# Side-chain requirements for a minibinder against a Pseudomonas DUF1652 protein

The target was a DUF1652 domain-containing protein from Pseudomonas, possibly represented by a single domain: MYSKADIQRVLETAFLPSKCECVIGANDSFSVKLFNPESADVELYIAAIPLSELSTSRSIARLVLSLKEQRDLMGKMELSMKRLG

The starting design was a 66-residue minibinder: QRYPTYLSSRERERLFRRLARAVGRSPEEVERRYREIAERKDGDRPSLADFVALYEELIREARRRQ

Predicted complex (target, then binder):
Amino acid sequence: MYSKADIQRVLETAFLPSKCECVIGANDSFSVKLFNPESADVELYIAAIPLSELSTSRSIARLVLSLKEQRDLMGKMELSMKRLG
Amino acid sequence: QRYPTYLSSRERERLFRRLARAVGRSPEEVERRYREIAERKDGDRPSLADFVALYEELIREARRRQ
């Protein structure tokens, strides 16, 4: 089982240069905040994943991939809106 | 397995304004439409995917009005 610090280190490394903040709440729930590099505000977050779902390197990699896919989707949408407006 | 991703309140409000500008509507109308889509999810917190669905819907509506 990975510690909070191990999971945080993996996520922070995977998203550089973007800032990533990980929080463990009650009942060993895990949350991730991804910050907007330009505004320094929280851009996206995942709420309340049971820590038991992050027990392997594969499950942590799936989490990273999911976040990257959602961020890419947001970026494409913003570019499209900018072109229209 | 996908993990649902959520926009912060500040990012949602910023995106409401940007989308409104792109489709010629008020940010308040965009927010209202977003709440309507989210309500169809039985009270679950609206996600980035819900915002993308709204974006696609409003773009289609804007094209039909030309």

The site combined a target strand, Glu43 to Ile46, with a helical surface bearing Gln70, Leu73, Met74, Met77, Glu78 and Met81. The binder's N-terminal loop paired with the strand through backbone hydrogen bonds, while its first and third helices lay against the helical surface. All structures and outcomes described here were computed, and none was measured experimentally.

## The first helix and the N-terminal loop

The first design combined R18I and R21E, which were predicted to destabilize the complex severely. Binder Arg18 had rested on target Met81, and Arg21 had grazed target Gly85. The variant could not be placed reliably, leaving the roles of the branched isoleucine and the charge reversal unresolved. The starting design was retained.

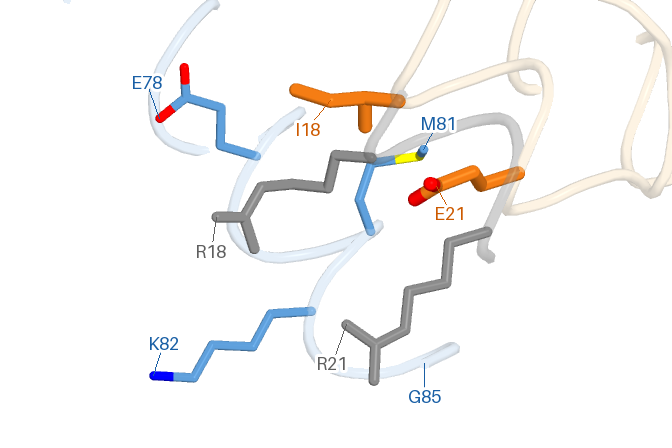
R18I and R21E near target Glu78, Met81, Lys82 and Gly85, with old side chains in gray, new ones in orange and target residues in blue. These views use one predicted model apiece and draw its polar contacts as dashes; the text counts only contacts that most of the models share.

L7Y with L19K was also predicted to be strongly destabilizing. Binder Leu7 had packed against target Leu44 and Met74, and Leu19 against Met81. No dependable pose emerged. A bulky ring or a charge may have fitted poorly among these nonpolar neighbors, but the two effects could not be separated.

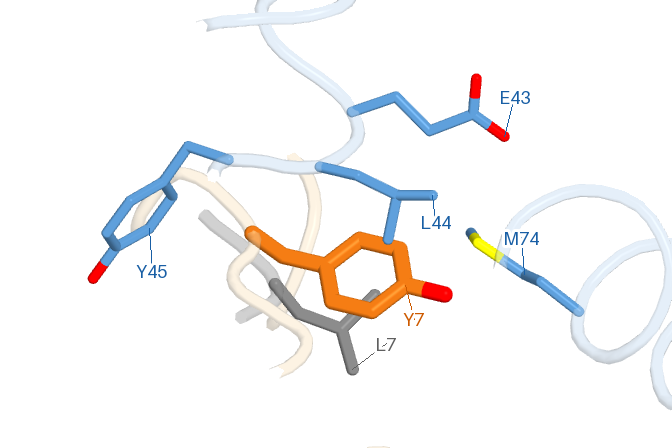
L7Y laid onto the earlier pose, beside target Glu43, Leu44, Tyr45 and Met74.

Q1L and L7I together were predicted to stabilize the complex. Binder Gln1 had brushed target Arg62, whereas Leu1 found no steady partner, and Ile7 touched target Leu44 and Met74 more lightly than leucine had. Elsewhere, binder Tyr3 exchanged target Leu63 for Glu53, and binder Val52 gained target Met77. The mutated residues' own contacts did not explain the gain. This became the best design so far, carrying both mutations forward.

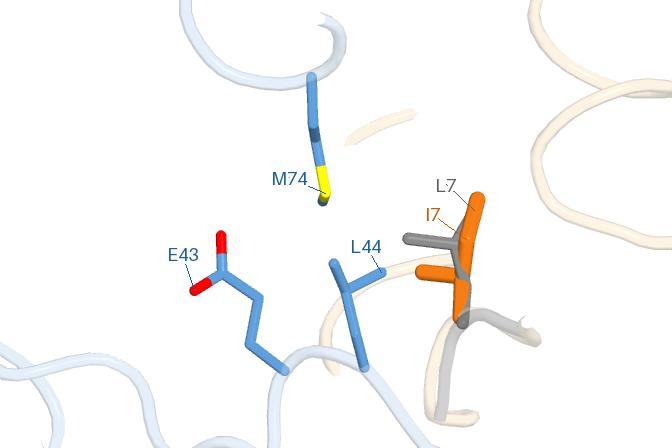
L7I beside target Glu43, Leu44 and Met74.

Adding L1R and P4M gave a predicted destabilization. Binder Arg1 formed a salt bridge with target Glu53, while Met4, like the proline before it, only skimmed target Tyr45 and Ile46. Binder Tyr3 moved from Glu53 back to Leu63. The new ion pair may have displaced useful packing, or removing proline may have loosened the loop. Neither mutation was kept.

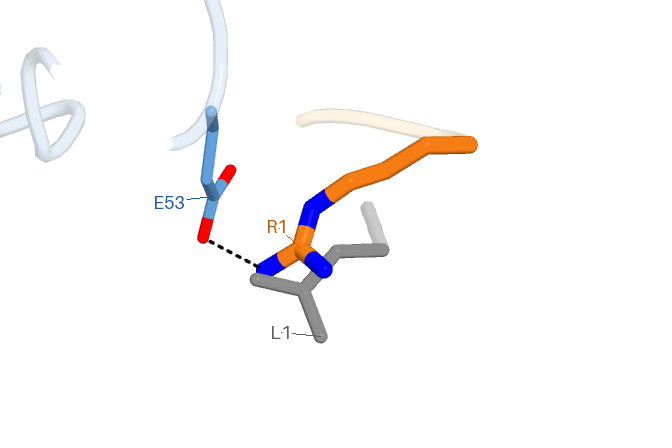
L1R and target Glu53.

## Aromatic contacts along the target helix and strand

Y55F, in the third helix, was predicted to destabilize the complex. Binder Tyr55 had packed on target Met77 and Met81 and hydrogen-bonded to Ser80. Phenylalanine preserved the packing but lacked the hydroxyl for that bond, and binder Thr5 also lost a hydrogen bond to target Gln70. The hydroxyl therefore appeared useful, and tyrosine stayed.

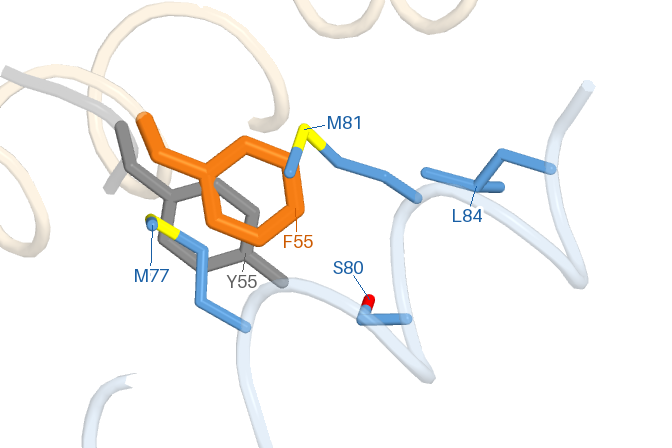
Y55F among target Met77, Ser80, Met81 and Leu84.

The design carrying Y6Q and L15E was predicted to form a less stable complex. Binder Tyr6 had packed on target Tyr45 and paired with its backbone, while Leu15 had lain against target Met74 and Glu78. The binder now adopted a different pose, with Gln6 grazing target Tyr2 and Glu15 forming a salt bridge and hydrogen bond with target Arg58. Losing the ring, or placing an acid beside Glu78, could have disfavored the original arrangement. The pair was discarded.

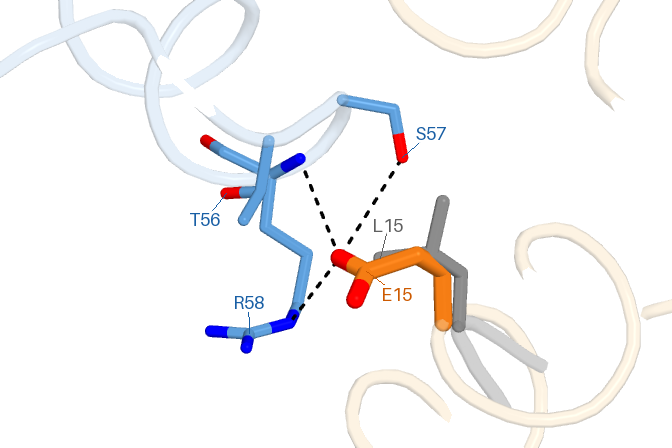
L15E near target Thr56, Ser57 and Arg58, with the old binder laid onto the new pose.

Y3F left predicted stability essentially unchanged. Binder Tyr3 had packed on target Ile49, Pro50 and Glu53, and phenylalanine retained Ile49 and Glu53. This hydroxyl seemed dispensable, although the best design so far kept its tyrosine.

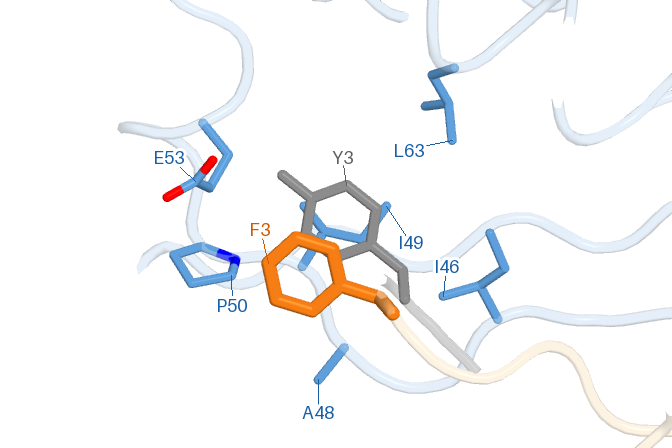
Y3F with target Ile46, Ala48, Ile49, Pro50, Glu53 and Leu63.

At the same position, Y3A was predicted to destabilize the complex greatly. A methyl group could hardly cover the target surface around Ile49 and Pro50, and the variant had no reliable placement. Together with the phenylalanine result, this suggested that the ring's bulk helped anchor the binder's N-terminus. Tyr3 remained.

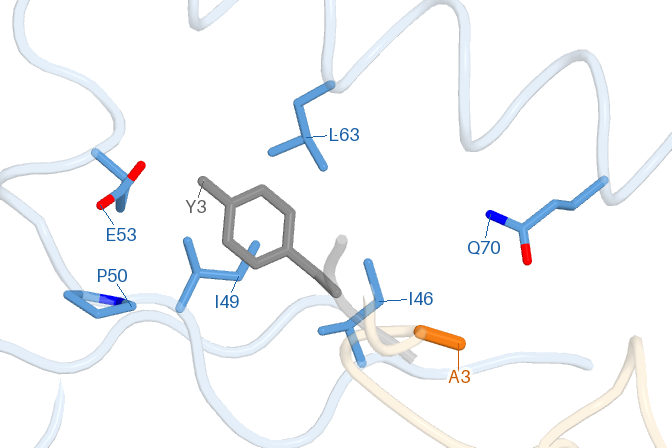
Y3A laid onto the earlier pose, near target Ile46, Ile49, Pro50, Glu53, Leu63 and Gln70.

A large predicted destabilization followed Y6M and L15Y. These replaced the binder's ring against target Tyr45 and enlarged the residue facing target Met74 and Glu78, and no convincing pose resulted. Both designs that altered binder Tyr6 and Leu15 had thus lost the original arrangement, though neither showed which position mattered more. The original residues were retained.

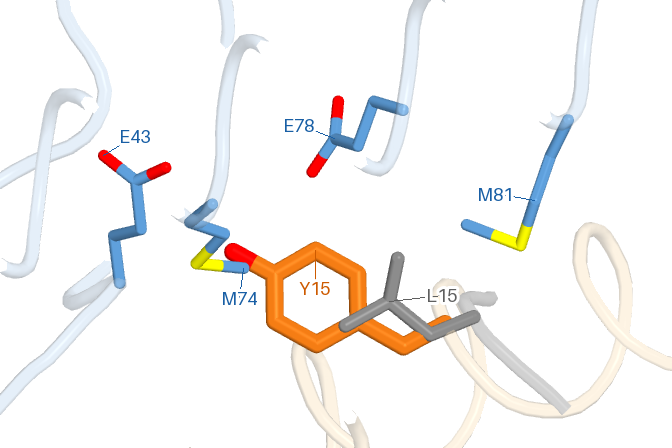
L15Y laid onto the earlier pose, near target Glu43, Met74, Glu78 and Met81.

## The third helix and the surface around target Met74

L48A was predicted to destabilize the complex. Binder Leu48 had packed on target Leu44 and Gln70, where strand and helix met, whereas alanine made only glancing contact with Leu44 and Met74. The shorter side chain probably left this junction underfilled, and it was not adopted.

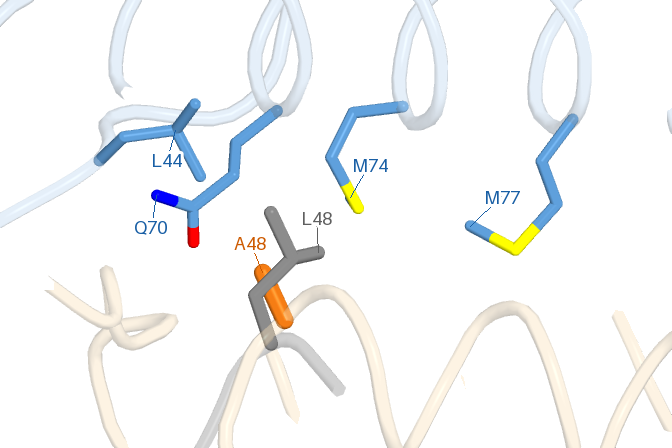
L48A facing target Leu44, Gln70, Met74 and Met77.

With L48F, the prediction was a more stable complex. Phenylalanine kept the contacts with target Leu44 and Gln70 and extended to Leu73, Met74 and Met77, while binder Arg18 gained packing on target Lys82. The broad ring apparently filled a largely nonpolar space that leucine had only partly occupied. Phe48 joined the best design so far.

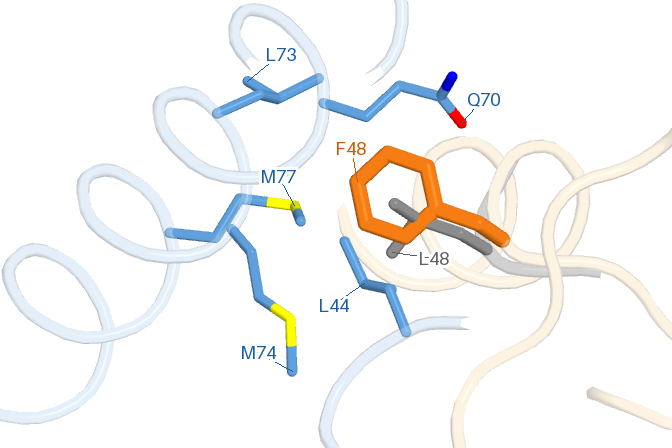
L48F among target Leu44, Gln70, Leu73, Met74 and Met77.

R18Y combined with F48T was predicted to be heavily destabilizing. Binder Thr48 retained only target Met74 from the ring's contacts. Tyr18 still lay on target Met81 but lost arginine's salt bridge to Glu78 and its packing on Lys82. The result agreed with a need for bulk at binder position 48, although either mutation could have contributed. Both were dropped.

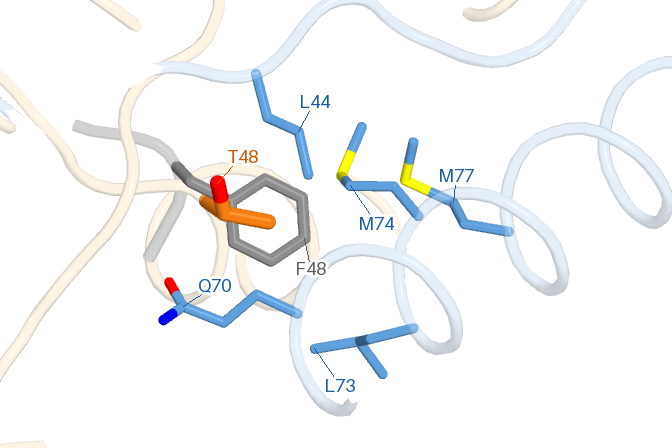
F48T facing target Leu44, Gln70, Leu73, Met74 and Met77.

F51L and I59Y likewise produced a large predicted loss of stability. Binder Leu51 still packed on target Met77, and Tyr59 reached target Met81 and Leu84, where isoleucine had only brushed Leu84. However, binder Leu15 lost target Met74, and Arg18 lost Lys82. These changes did not readily explain so large an effect, though altered packing between the binder's helices was possible. The best design so far stood.

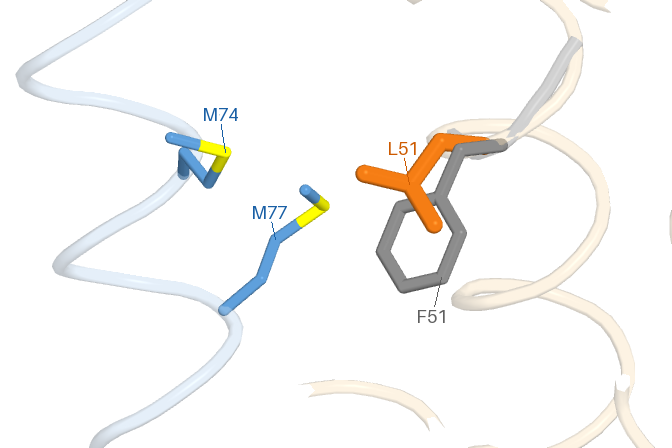
F51L beside target Met74 and Met77.

## The target's helix end and acidic rim

S8G and R18M were jointly predicted to stabilize the complex. Binder Gly8 gave up serine's hydrogen bond and packing with target Val42 but preserved the backbone bond to Glu43. Met18 packed on target Glu78, Met81 and Lys82, losing the salt bridge to Glu78 but also the like-charge encounter with Lys82. A flexible, neutral chain may have suited this mixed surface, although glycine's contribution was not isolated. Both mutations entered the best design so far.

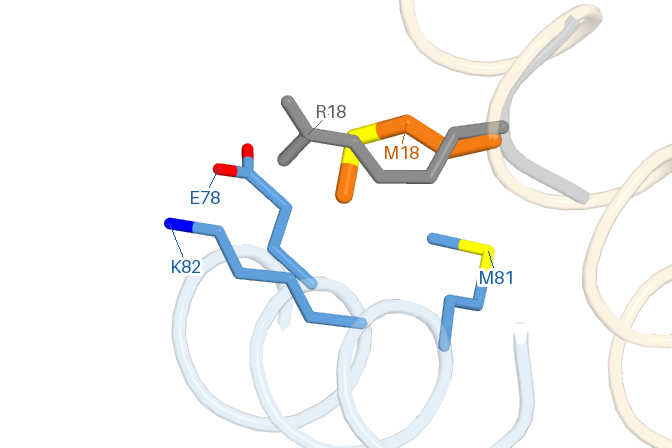
R18M against target Glu78, Met81 and Lys82.

A22D was predicted to destabilize the complex sharply. Aspartate still contacted target Met81, as binder Ala22 had, but binder Arg21 lost target Gly85 and binder Glu11 lost target Glu43. Holding a carboxylate against methionine, near the target's negatively charged C-terminus, was probably costly. Alanine was kept.

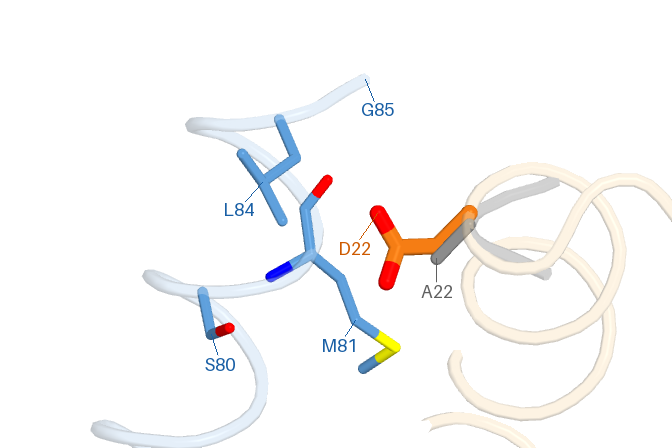
A22D near target Ser80, Met81, Leu84 and Gly85.

E11A with F48Y made little difference to predicted stability. Binder Ala11 stayed against target Glu43, shedding both a hydrogen bond to Asn36 and a negative charge near Asp41 and Glu78. Binder Tyr48 lost target Leu73 but hydrogen-bonded to the backbone of Gln70 and Met74, and binder Arg14 gained a salt bridge with target Glu43. Gains and losses may have canceled, and the pair was not carried forward.

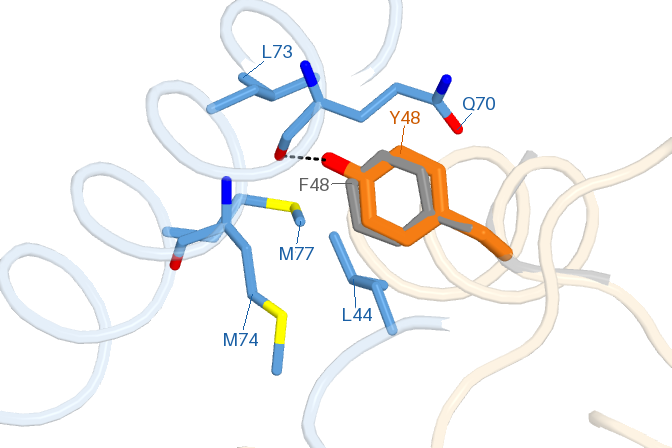
F48Y among target Leu44, Gln70, Leu73, Met74 and Met77.

L1V and E11H were similarly neutral in their predicted effect. Binder Leu1 by now packed on target Leu63, and valine added Ser66. His11 gave up the bond to target Asn36 and the nearby like charges, hydrogen-bonding to Glu78 and packing on Glu43 and Met74. Binder Leu15 meanwhile lost Met74, perhaps offsetting any benefit. The best design so far was unchanged.

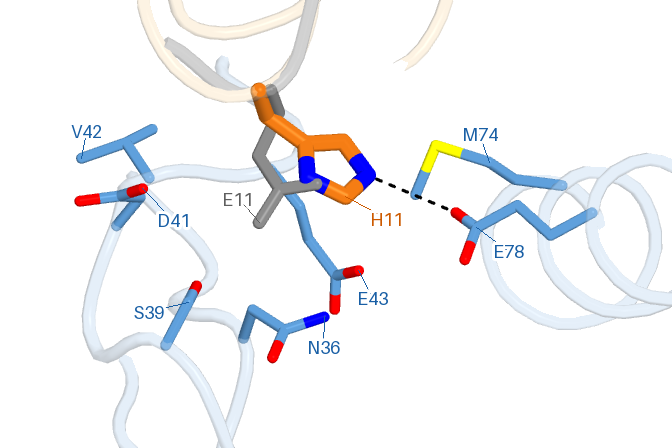
E11H with target Asn36, Ser39, Asp41, Val42, Glu43, Met74 and Glu78.

For G8D with R45H, the prediction was destabilization. Binder Asp8 kept the backbone bond to target Glu43 and packed on Val42, while His45 lost arginine's faint contact with target Tyr45. Binder Arg10 also lost target Asp41, and Glu11 lost its bond to Asn36. Another acid beside this acidic rim was a plausible cause, though not an isolated one. Neither mutation was retained.

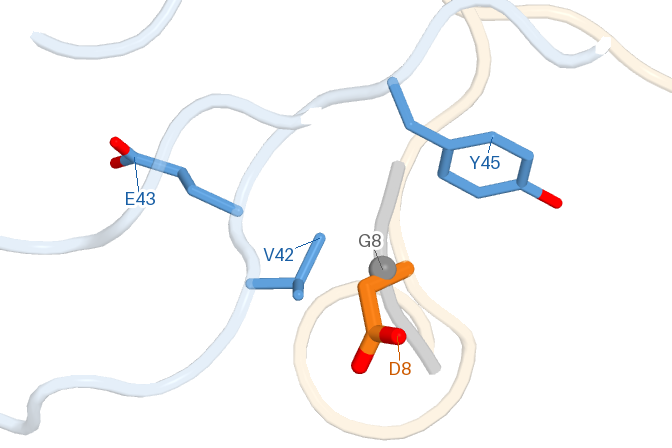
G8D beside target Val42, Glu43 and Tyr45.

## The interface as a whole

The best design overall carried Q1L, L7I, S8G, R18M and L48F, and was predicted to form a far more stable complex than the starting design, with a confidently modelled interface: LRYPTYIGSRERERLFRMLARAVGRSPEEVERRYREIAERKDGDRPSFADFVALYEELIREARRRQ

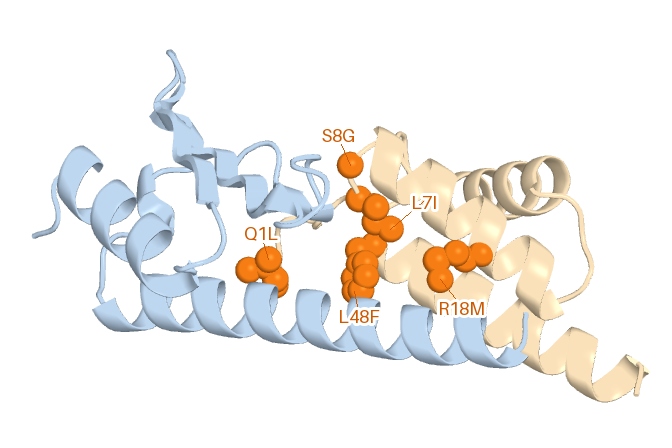
The final complex, with the target in pale blue, the binder in pale orange and side chains differing from the start as orange spheres.

The predictions favored a large aromatic residue at binder position 48, spanning target Leu44, Gln70, Leu73, Met74 and Met77. They also favored a ring at binder position 3 against target Ile49, and tyrosine at binder position 55, with its hydroxyl reaching target Ser80. Backbone pairing with target Glu43 and Tyr45 persisted through binder Gly8 and Tyr6.

Along the target's methionine-rich helix, the predictions favored nonpolar binder residues: Leu15, Met18, Leu19, Ala22 and Phe51, although only Ala22 was varied alone. Binder positions 1 and 11 appeared more tolerant. The clearest changes to avoid were truncating position 3 or 48, removing the Tyr55 hydroxyl and placing an acid at position 22. Paired mutations also cautioned against acids at positions 8 and 15, and new salt bridges were no guarantee of greater predicted stability.